A binder for this site has to cover a patch of leucine, valine and proline side chains while accommodating the arginines and acidic residues around it. Nonpolar groups benefit from being shielded from water, whereas charged groups pay a price for it unless they find a partner. The site belongs to an XRE-family helix-turn-helix DNA-binding transcriptional regulator from Pseudomonadota.

Target sequence: MKPRTLTADERETALMALLRQLIQGNLTEGQLLRTLRREVLSLSQGDYADLVGISRRTLSDIERDTGNASLATMNRVFRPLGLRVGVLPRQPALLGRLLAEDGKQIEPTKKGN

The starting minibinder, 82 residues long: SDPNETPQQKKERRAKALRTVLSFQESLLEGNLKEIAAVEALLAKDPNHKENQRRHARLLQQRKDIKEVMAELKAHIAGIFA

The predicted pose of the binder on its target:
């Protein structure tokens, strides 16, 4: 166990890897939040709950994917991470096609064909 | 929490964790400012481009949101030592 402070680049890399797992269906929103809170930010549930203005119980429920958190509450807990809740396609094939196109940078100049 | 942690050590641990969140926000702000500069360069060439006008407005709102989170974090940190 090594409690090391991550650099800014390491935090961004960890965030991108976790977001990829979320989008691929390998991670829930609650698991994402818990992992980012613990491993990237190193904040206890109590400290994070105080930061975002909810109860520790509500935060625990969100991280365990239980409870009845509103969309507004979910957006509040992701706000310090620079994230918001959105909708994704349910069909894996459609999601894969969307991500493949978005993963390609739009080049500044393209040939006419 | 650590049962051997003094009250002062607890304050320092919490402040360090909140400074990590603040550093994360600073990274987000850096990226946001770069995107704003890029969109402003596009608008300098084509000021009436509607999509870029909307992108610019969204980026400015994001800047405001990031700065608000940063201010909240600074207030929390200050409150630990008050």

All structures and binding effects described here were computed, not observed in experiments.

In the starting design, the binder's first helix laid A17, T20, V21 and F24 against target leucines, with R13 and R14 pairing with target D47. The second helix met target L51 and R79. Each variant made one substitution in the current lead, the best design up to that point.

## E35K

Binder E35, in the first helix, had no steady contact with the target before it was changed to lysine. According to the model, E35K likely enhanced binding, and it was carried forward.

K35 formed a salt bridge with target E12, suggesting that a positive charge suited this acidic neighborhood. The whole binder also shifted, gaining some contacts and losing others, so the bridge may not have been the only cause.

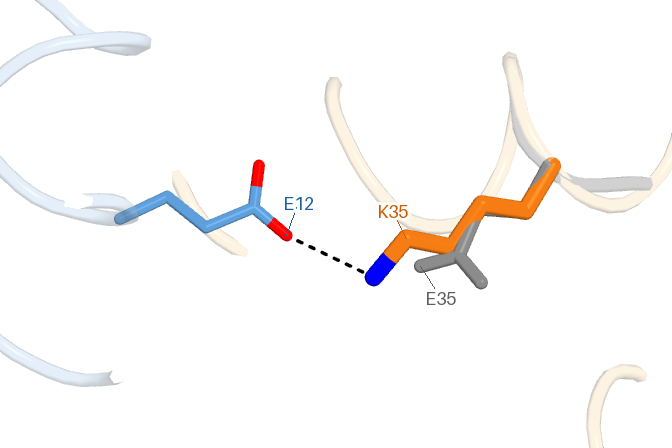
E35K beside target E12, with the old binder laid onto the new pose, the old side chain in gray, the new one in orange and target residues in blue. In every panel, a dashed line is a polar contact in that particular model; some don't hold up in repeat predictions, and the text doesn't count them.

## T20F

T20, a small first-helix residue resting against target L41 and L43, became phenylalanine. The predicted binding outlook was strongly negative.

The variant could not be placed reliably on the target. The ring was probably too large for the space that threonine had occupied.

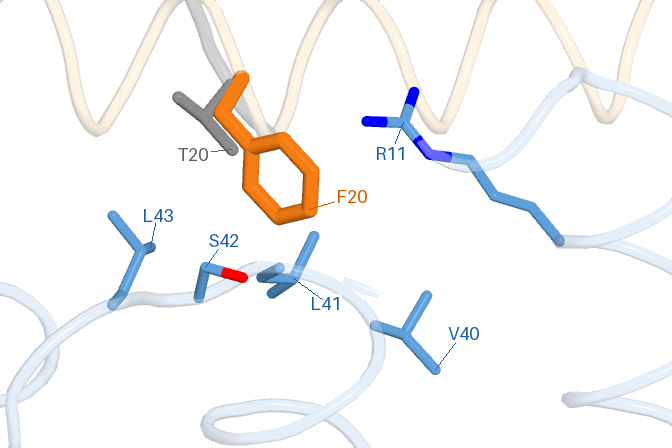
T20F laid onto the earlier design's pose, near target R11, V40, L41, S42 and L43.

## V21M

Next door, methionine replaced V21, which touched target L51 and P80. The computed verdict was that binding worsened.

M21 kept both partners and also reached target L41, L43 and Y48. More contacts need not mean a better fit: a long, flexible chain may have crowded a spot suited to compact valine.

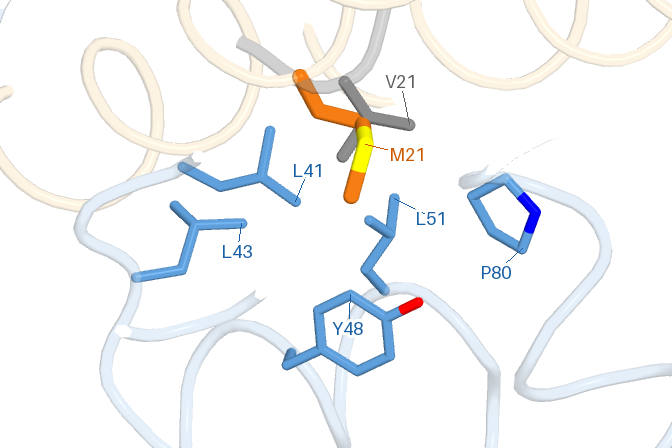
V21M among target L41, L43, Y48, L51 and P80.

## F24S

The first helix's F24, nestled among target R11, V40, L41 and L81, was changed to serine. In predicted binding, this variant fell far short of the current lead.

No dependable binding arrangement emerged. A small hydroxyl-bearing side chain presumably left the ring's largely nonpolar pocket unfilled.

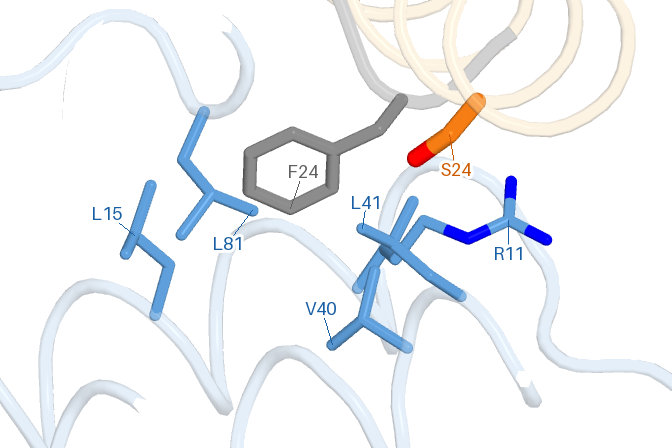
F24S with target R11, L15, V40, L41 and L81.

## V39F

Farther along the first helix, V39 had no lasting target contact and was enlarged to phenylalanine. The modelled interface was likely worse than that of the current lead.

F39 found no steady partner either, so the contacts did not explain the decline.

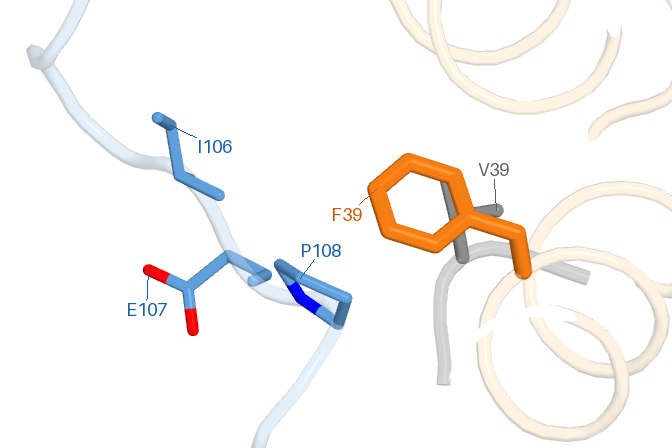
V39F with target I106, E107 and P108.

## G31V

Valine replaced G31, a first-helix glycine that only grazed target E12. The model indicated that G31V likely strengthened binding by a large margin, and it joined E35K in the current lead.

V31 packed against target A8, D9 and E12, although binder A17 lost its contact with target L43. Valine probably filled empty space, since even acidic residues offer carbon atoms to pack against. Removing a flexible glycine may also have steadied the helix.

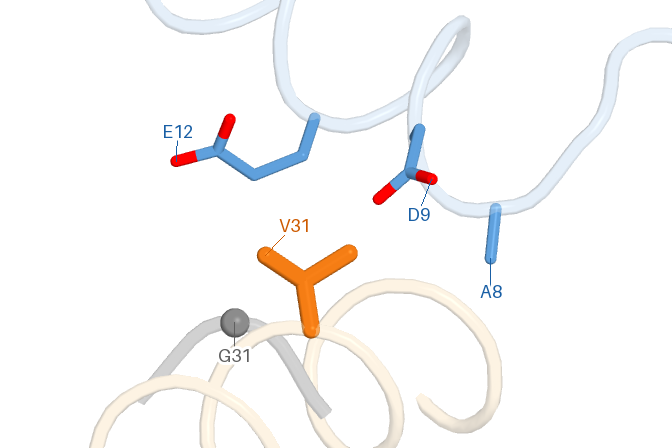
G31V beside target A8, D9 and E12.

## F24Q

Binder F24, now touching target R11, L15, V40, L41 and L81, was changed to glutamine. The outlook for binding was predicted to be much poorer.

As with serine, the model found no convincing placement. Glutamine's extra length did not compensate, which suggested that the pocket needed a broad nonpolar surface.

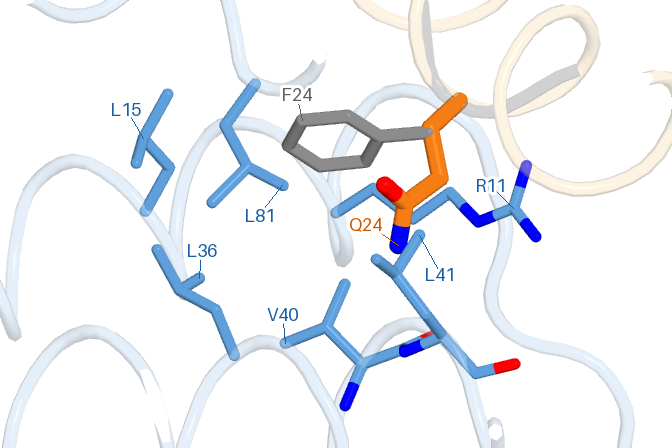
F24Q laid onto the earlier design's pose, among target R11, L15, L36, V40, L41 and L81.

## L73Y

On the second helix, L73 brushed target P80 and was replaced by tyrosine. Binding, in the model's verdict, worsened sharply.

Y73 packed against target L51 and P80, while binder R14, F24 and Q25 lost contacts with target D50, L15 and L81, respectively. The bulky ring may have disturbed the seating of the first helix.

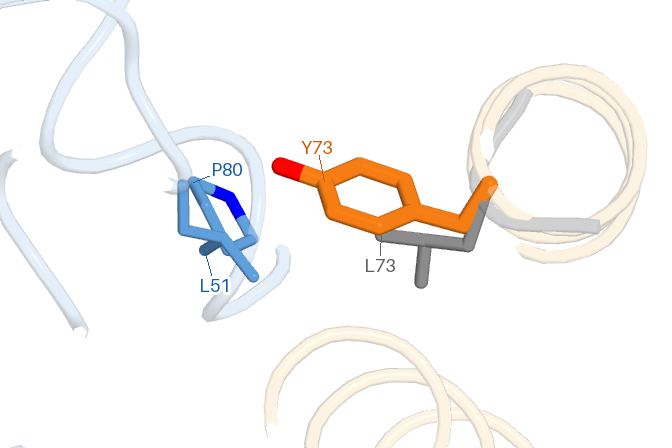
L73Y next to target L51 and P80.

## V69I

V69, on the second helix, lay against target R79 and P80 and was lengthened to isoleucine. Predicted binding roughly matched that of the current lead, so valine stayed.

I69 touched only target R79. Binder F24 lost target L15, and binder Q25 lost its hydrogen bond to the target L81 backbone. Those losses appeared tolerable, so they alone probably did not explain the L73Y result.

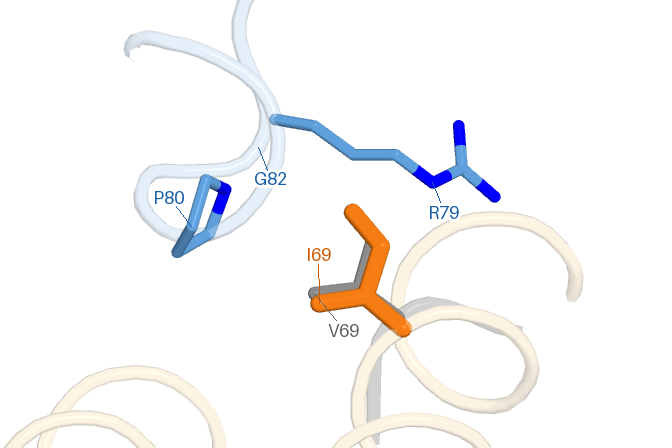
V69I with target R79, P80 and G82.

## L18A

L18, a first-helix residue leaning on target L51, was trimmed to alanine. The computed interface was likely better than the current lead's, and L18A was kept alongside E35K and G31V.

A18 hardly reached L51, but binder H76 now packed against that leucine, and binder A17 met target D47. Removing bulk may have let the neighboring surfaces settle together.

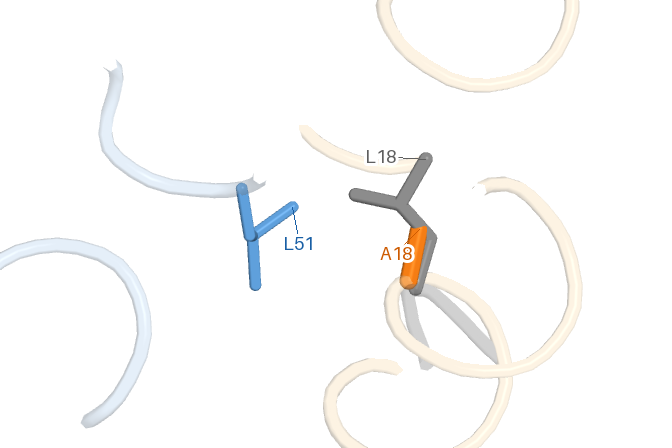
L18A beside target L51.

## A17L

The adjacent A17, in contact with target D47, was enlarged to leucine. By the model's account, A17L likely weakened binding.

L17 still touched D47, and binder R13 gained a salt bridge with target D50. However, binder T20 and H76 lost their packing against target L41 and L51, respectively, as though the larger residue propped the surfaces apart.

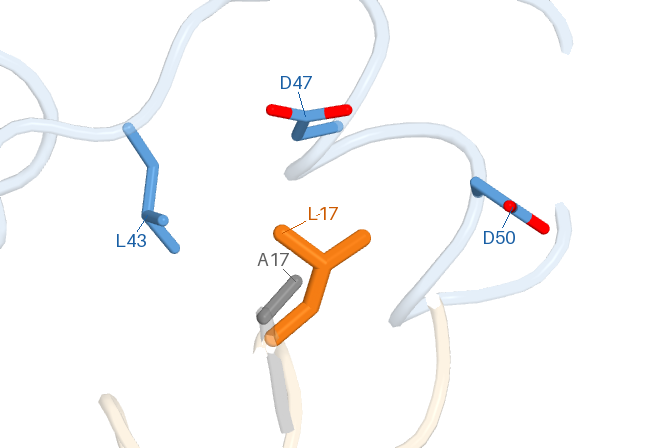
A17L near target L43, D47 and D50.

## E30Y

Tyrosine replaced E30, which sat on the first helix against target A8. The predicted binding outlook was neutral, and the substitution was set aside.

Y30 made the same contact, suggesting that neither the charge nor the ring offered a particular advantage there.

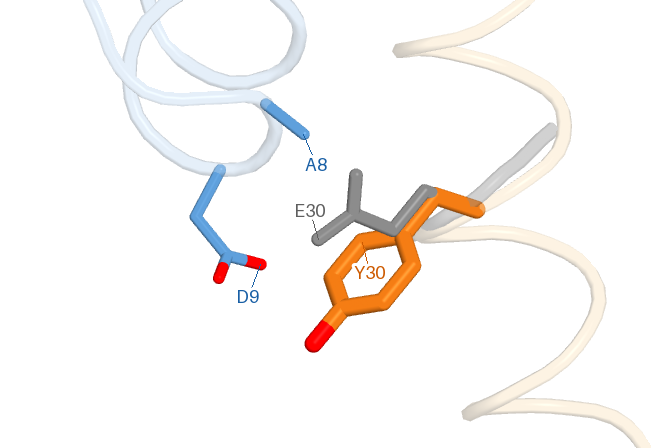
E30Y with target A8 and D9.

## E51A

E51, on the second helix, made only glancing contact with target Q105 and was shortened to alanine. Computed binding held about steady, leaving the current lead unchanged.

A51 had no consistent target partner, and there had probably been little to lose.

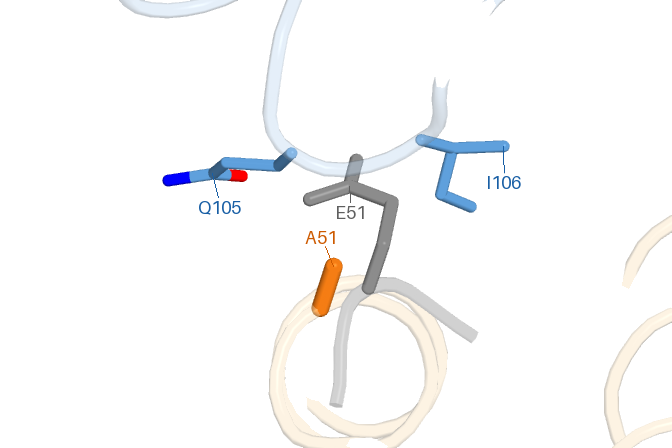
E51A with target Q105 and I106.

## V69E

Binder V69, still against target R79 and P80, was this time changed to glutamate. The variant was predicted to underperform the current lead.

E69 kept the packing on R79 and added a salt bridge to it, but no longer touched P80. Binder L28 lost target E12 and L15, and binder Q25 lost its bond to target L81. Since isoleucine was tolerated, a charge here may have cost more in lost hydration and disturbed packing than the bridge repaid.

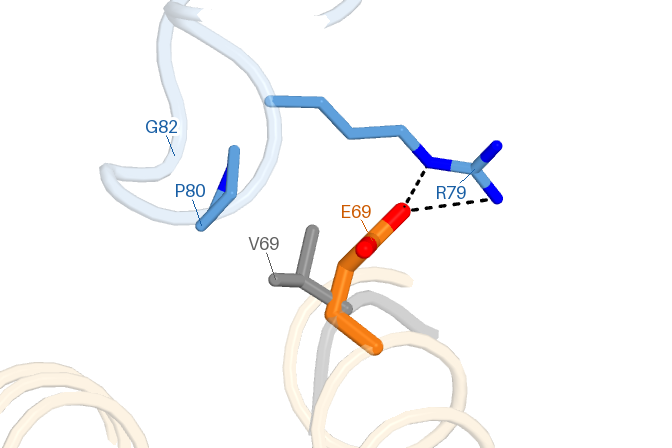
V69E beside target R79, P80 and G82.

## S27D

Aspartate replaced the first helix's S27, which touched target A8 and R11 and hydrogen-bonded to the latter. The modelled interface was likely on a par with the current lead's, and serine was retained.

D27 kept the packing and formed a salt bridge with R11, while a backbone hydrogen bond between binder S23 and that arginine disappeared. The gain and loss may have cancelled.

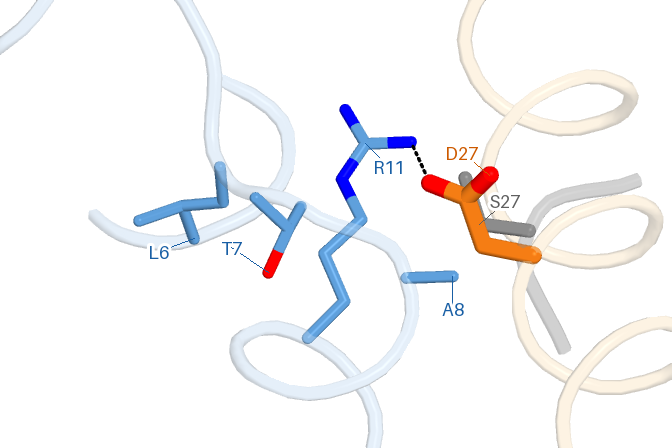
S27D with target L6, T7, A8 and R11.

## K35H

Binder K35, the salt-bridge partner of target E12, became histidine. The model suggested that K35H likely diminished binding.

H35 made a hydrogen bond to E12 instead, and binder Q25, S27 and L28 each lost a contact. Histidine is shorter and mostly uncharged at neutral pH, so lysine's reach and positive charge plausibly explained its advantage over both histidine and the original glutamate.

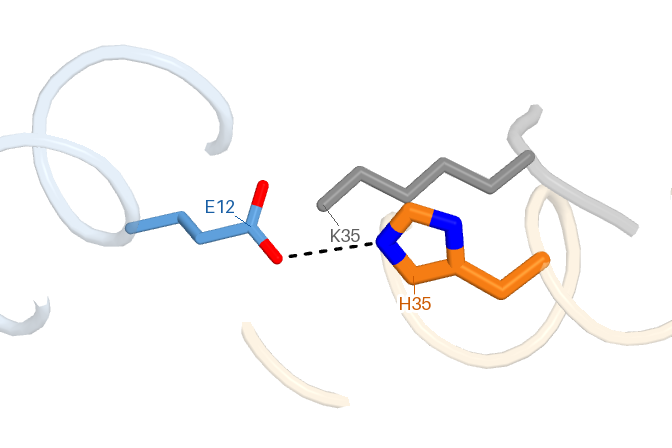
K35H next to target E12.

## L28K

L28, packed from the first helix against target E12 and L15, was changed to lysine. The expected effect on binding was negative.

K28 kept L15 and hydrogen-bonded to the target L81 backbone, but formed no salt bridge with E12 and stopped packing against it. Leucine's branched nonpolar shape seemed the better fit.

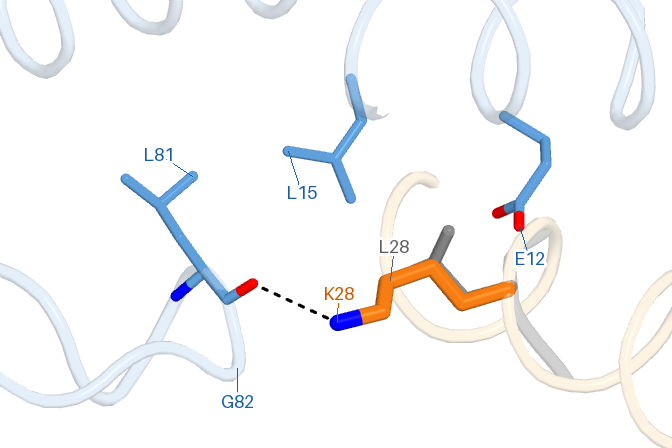
L28K among target E12, L15, L81 and G82.

## K34R

Arginine replaced K34, a first-helix residue that just skimmed target D9. The model's verdict was essentially unchanged binding, so lysine stayed.

R34 did form a salt bridge with D9. Competition from water at the edge of the interface may have limited its value.

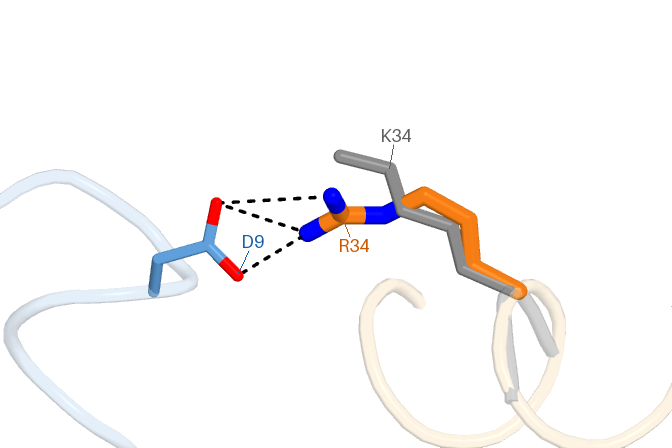
K34R beside target D9.

## R54K

R54, on the second helix, rested against target Q105 and was changed to lysine. The variant's predicted binding paralleled that of the current lead, and it was not adopted.

K54 made no steady target contact, implying that the contact with Q105 had contributed little.

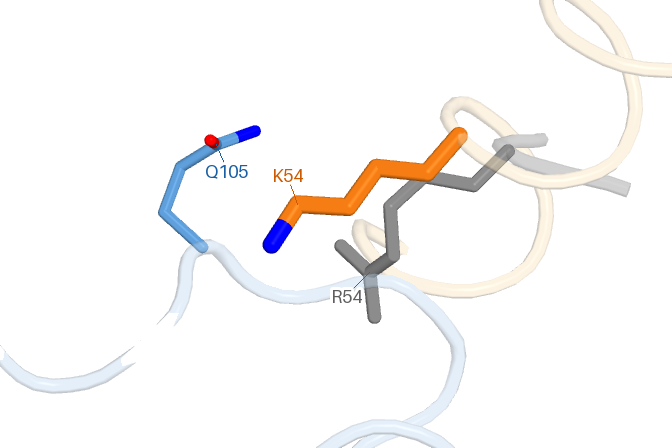
R54K with target Q105.

## What this target wants from a binder

The best design combined L18A, G31V and E35K. It was predicted to bind far better than the starting design, and its interface was modelled with confidence.

Final sequence: SDPNETPQQKKERRAKAARTVLSFQESLLEVNLKKIAAVEALLAKDPNHKENQRRHARLLQQRKDIKEVMAELKAHIAGIFA

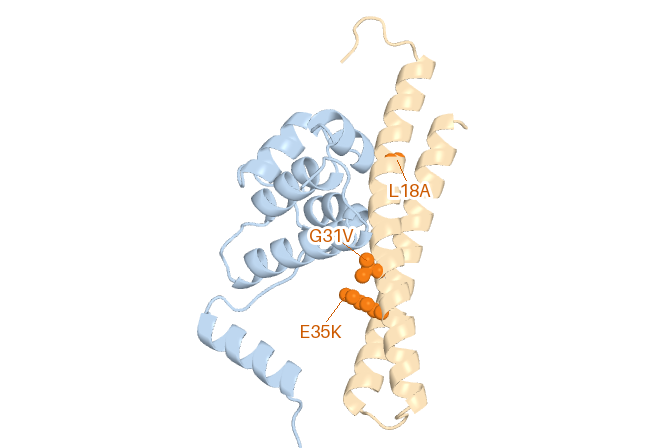
The final complex, with the target in pale blue, the binder in pale orange and the side chains changed by L18A, G31V and E35K as orange spheres.

The predictions favored an interface carried mainly by the binder's first helix. They called for a large nonpolar residue, F24, in the pocket formed by target R11, L15, V40, L41 and L81, with compact T20 and V21 beside it. Farther along, they preferred leucine at 28 against target E12 and L15, valine at 31 against target A8, D9 and E12, and a positive lysine at 35 to pair with E12. Alanine did better than leucine at binder positions 17 and 18.

On the second helix, the predictions favored valine or isoleucine at 69, against target R79, and leucine over tyrosine at 73, near target L51. Binder positions 27, 30, 34, 51 and 54 each tolerated the one alternative tried.

The changes to avoid, by these predictions, were polar replacements at binder position 24, lysine at 28, glutamate at 69, loss of the positive charge at 35, and extra bulk at 17, 18, 20, 21, 39 or 73. A new salt bridge did not reliably improve modelled binding, and was a poor trade where it replaced a well-fitted nonpolar side chain.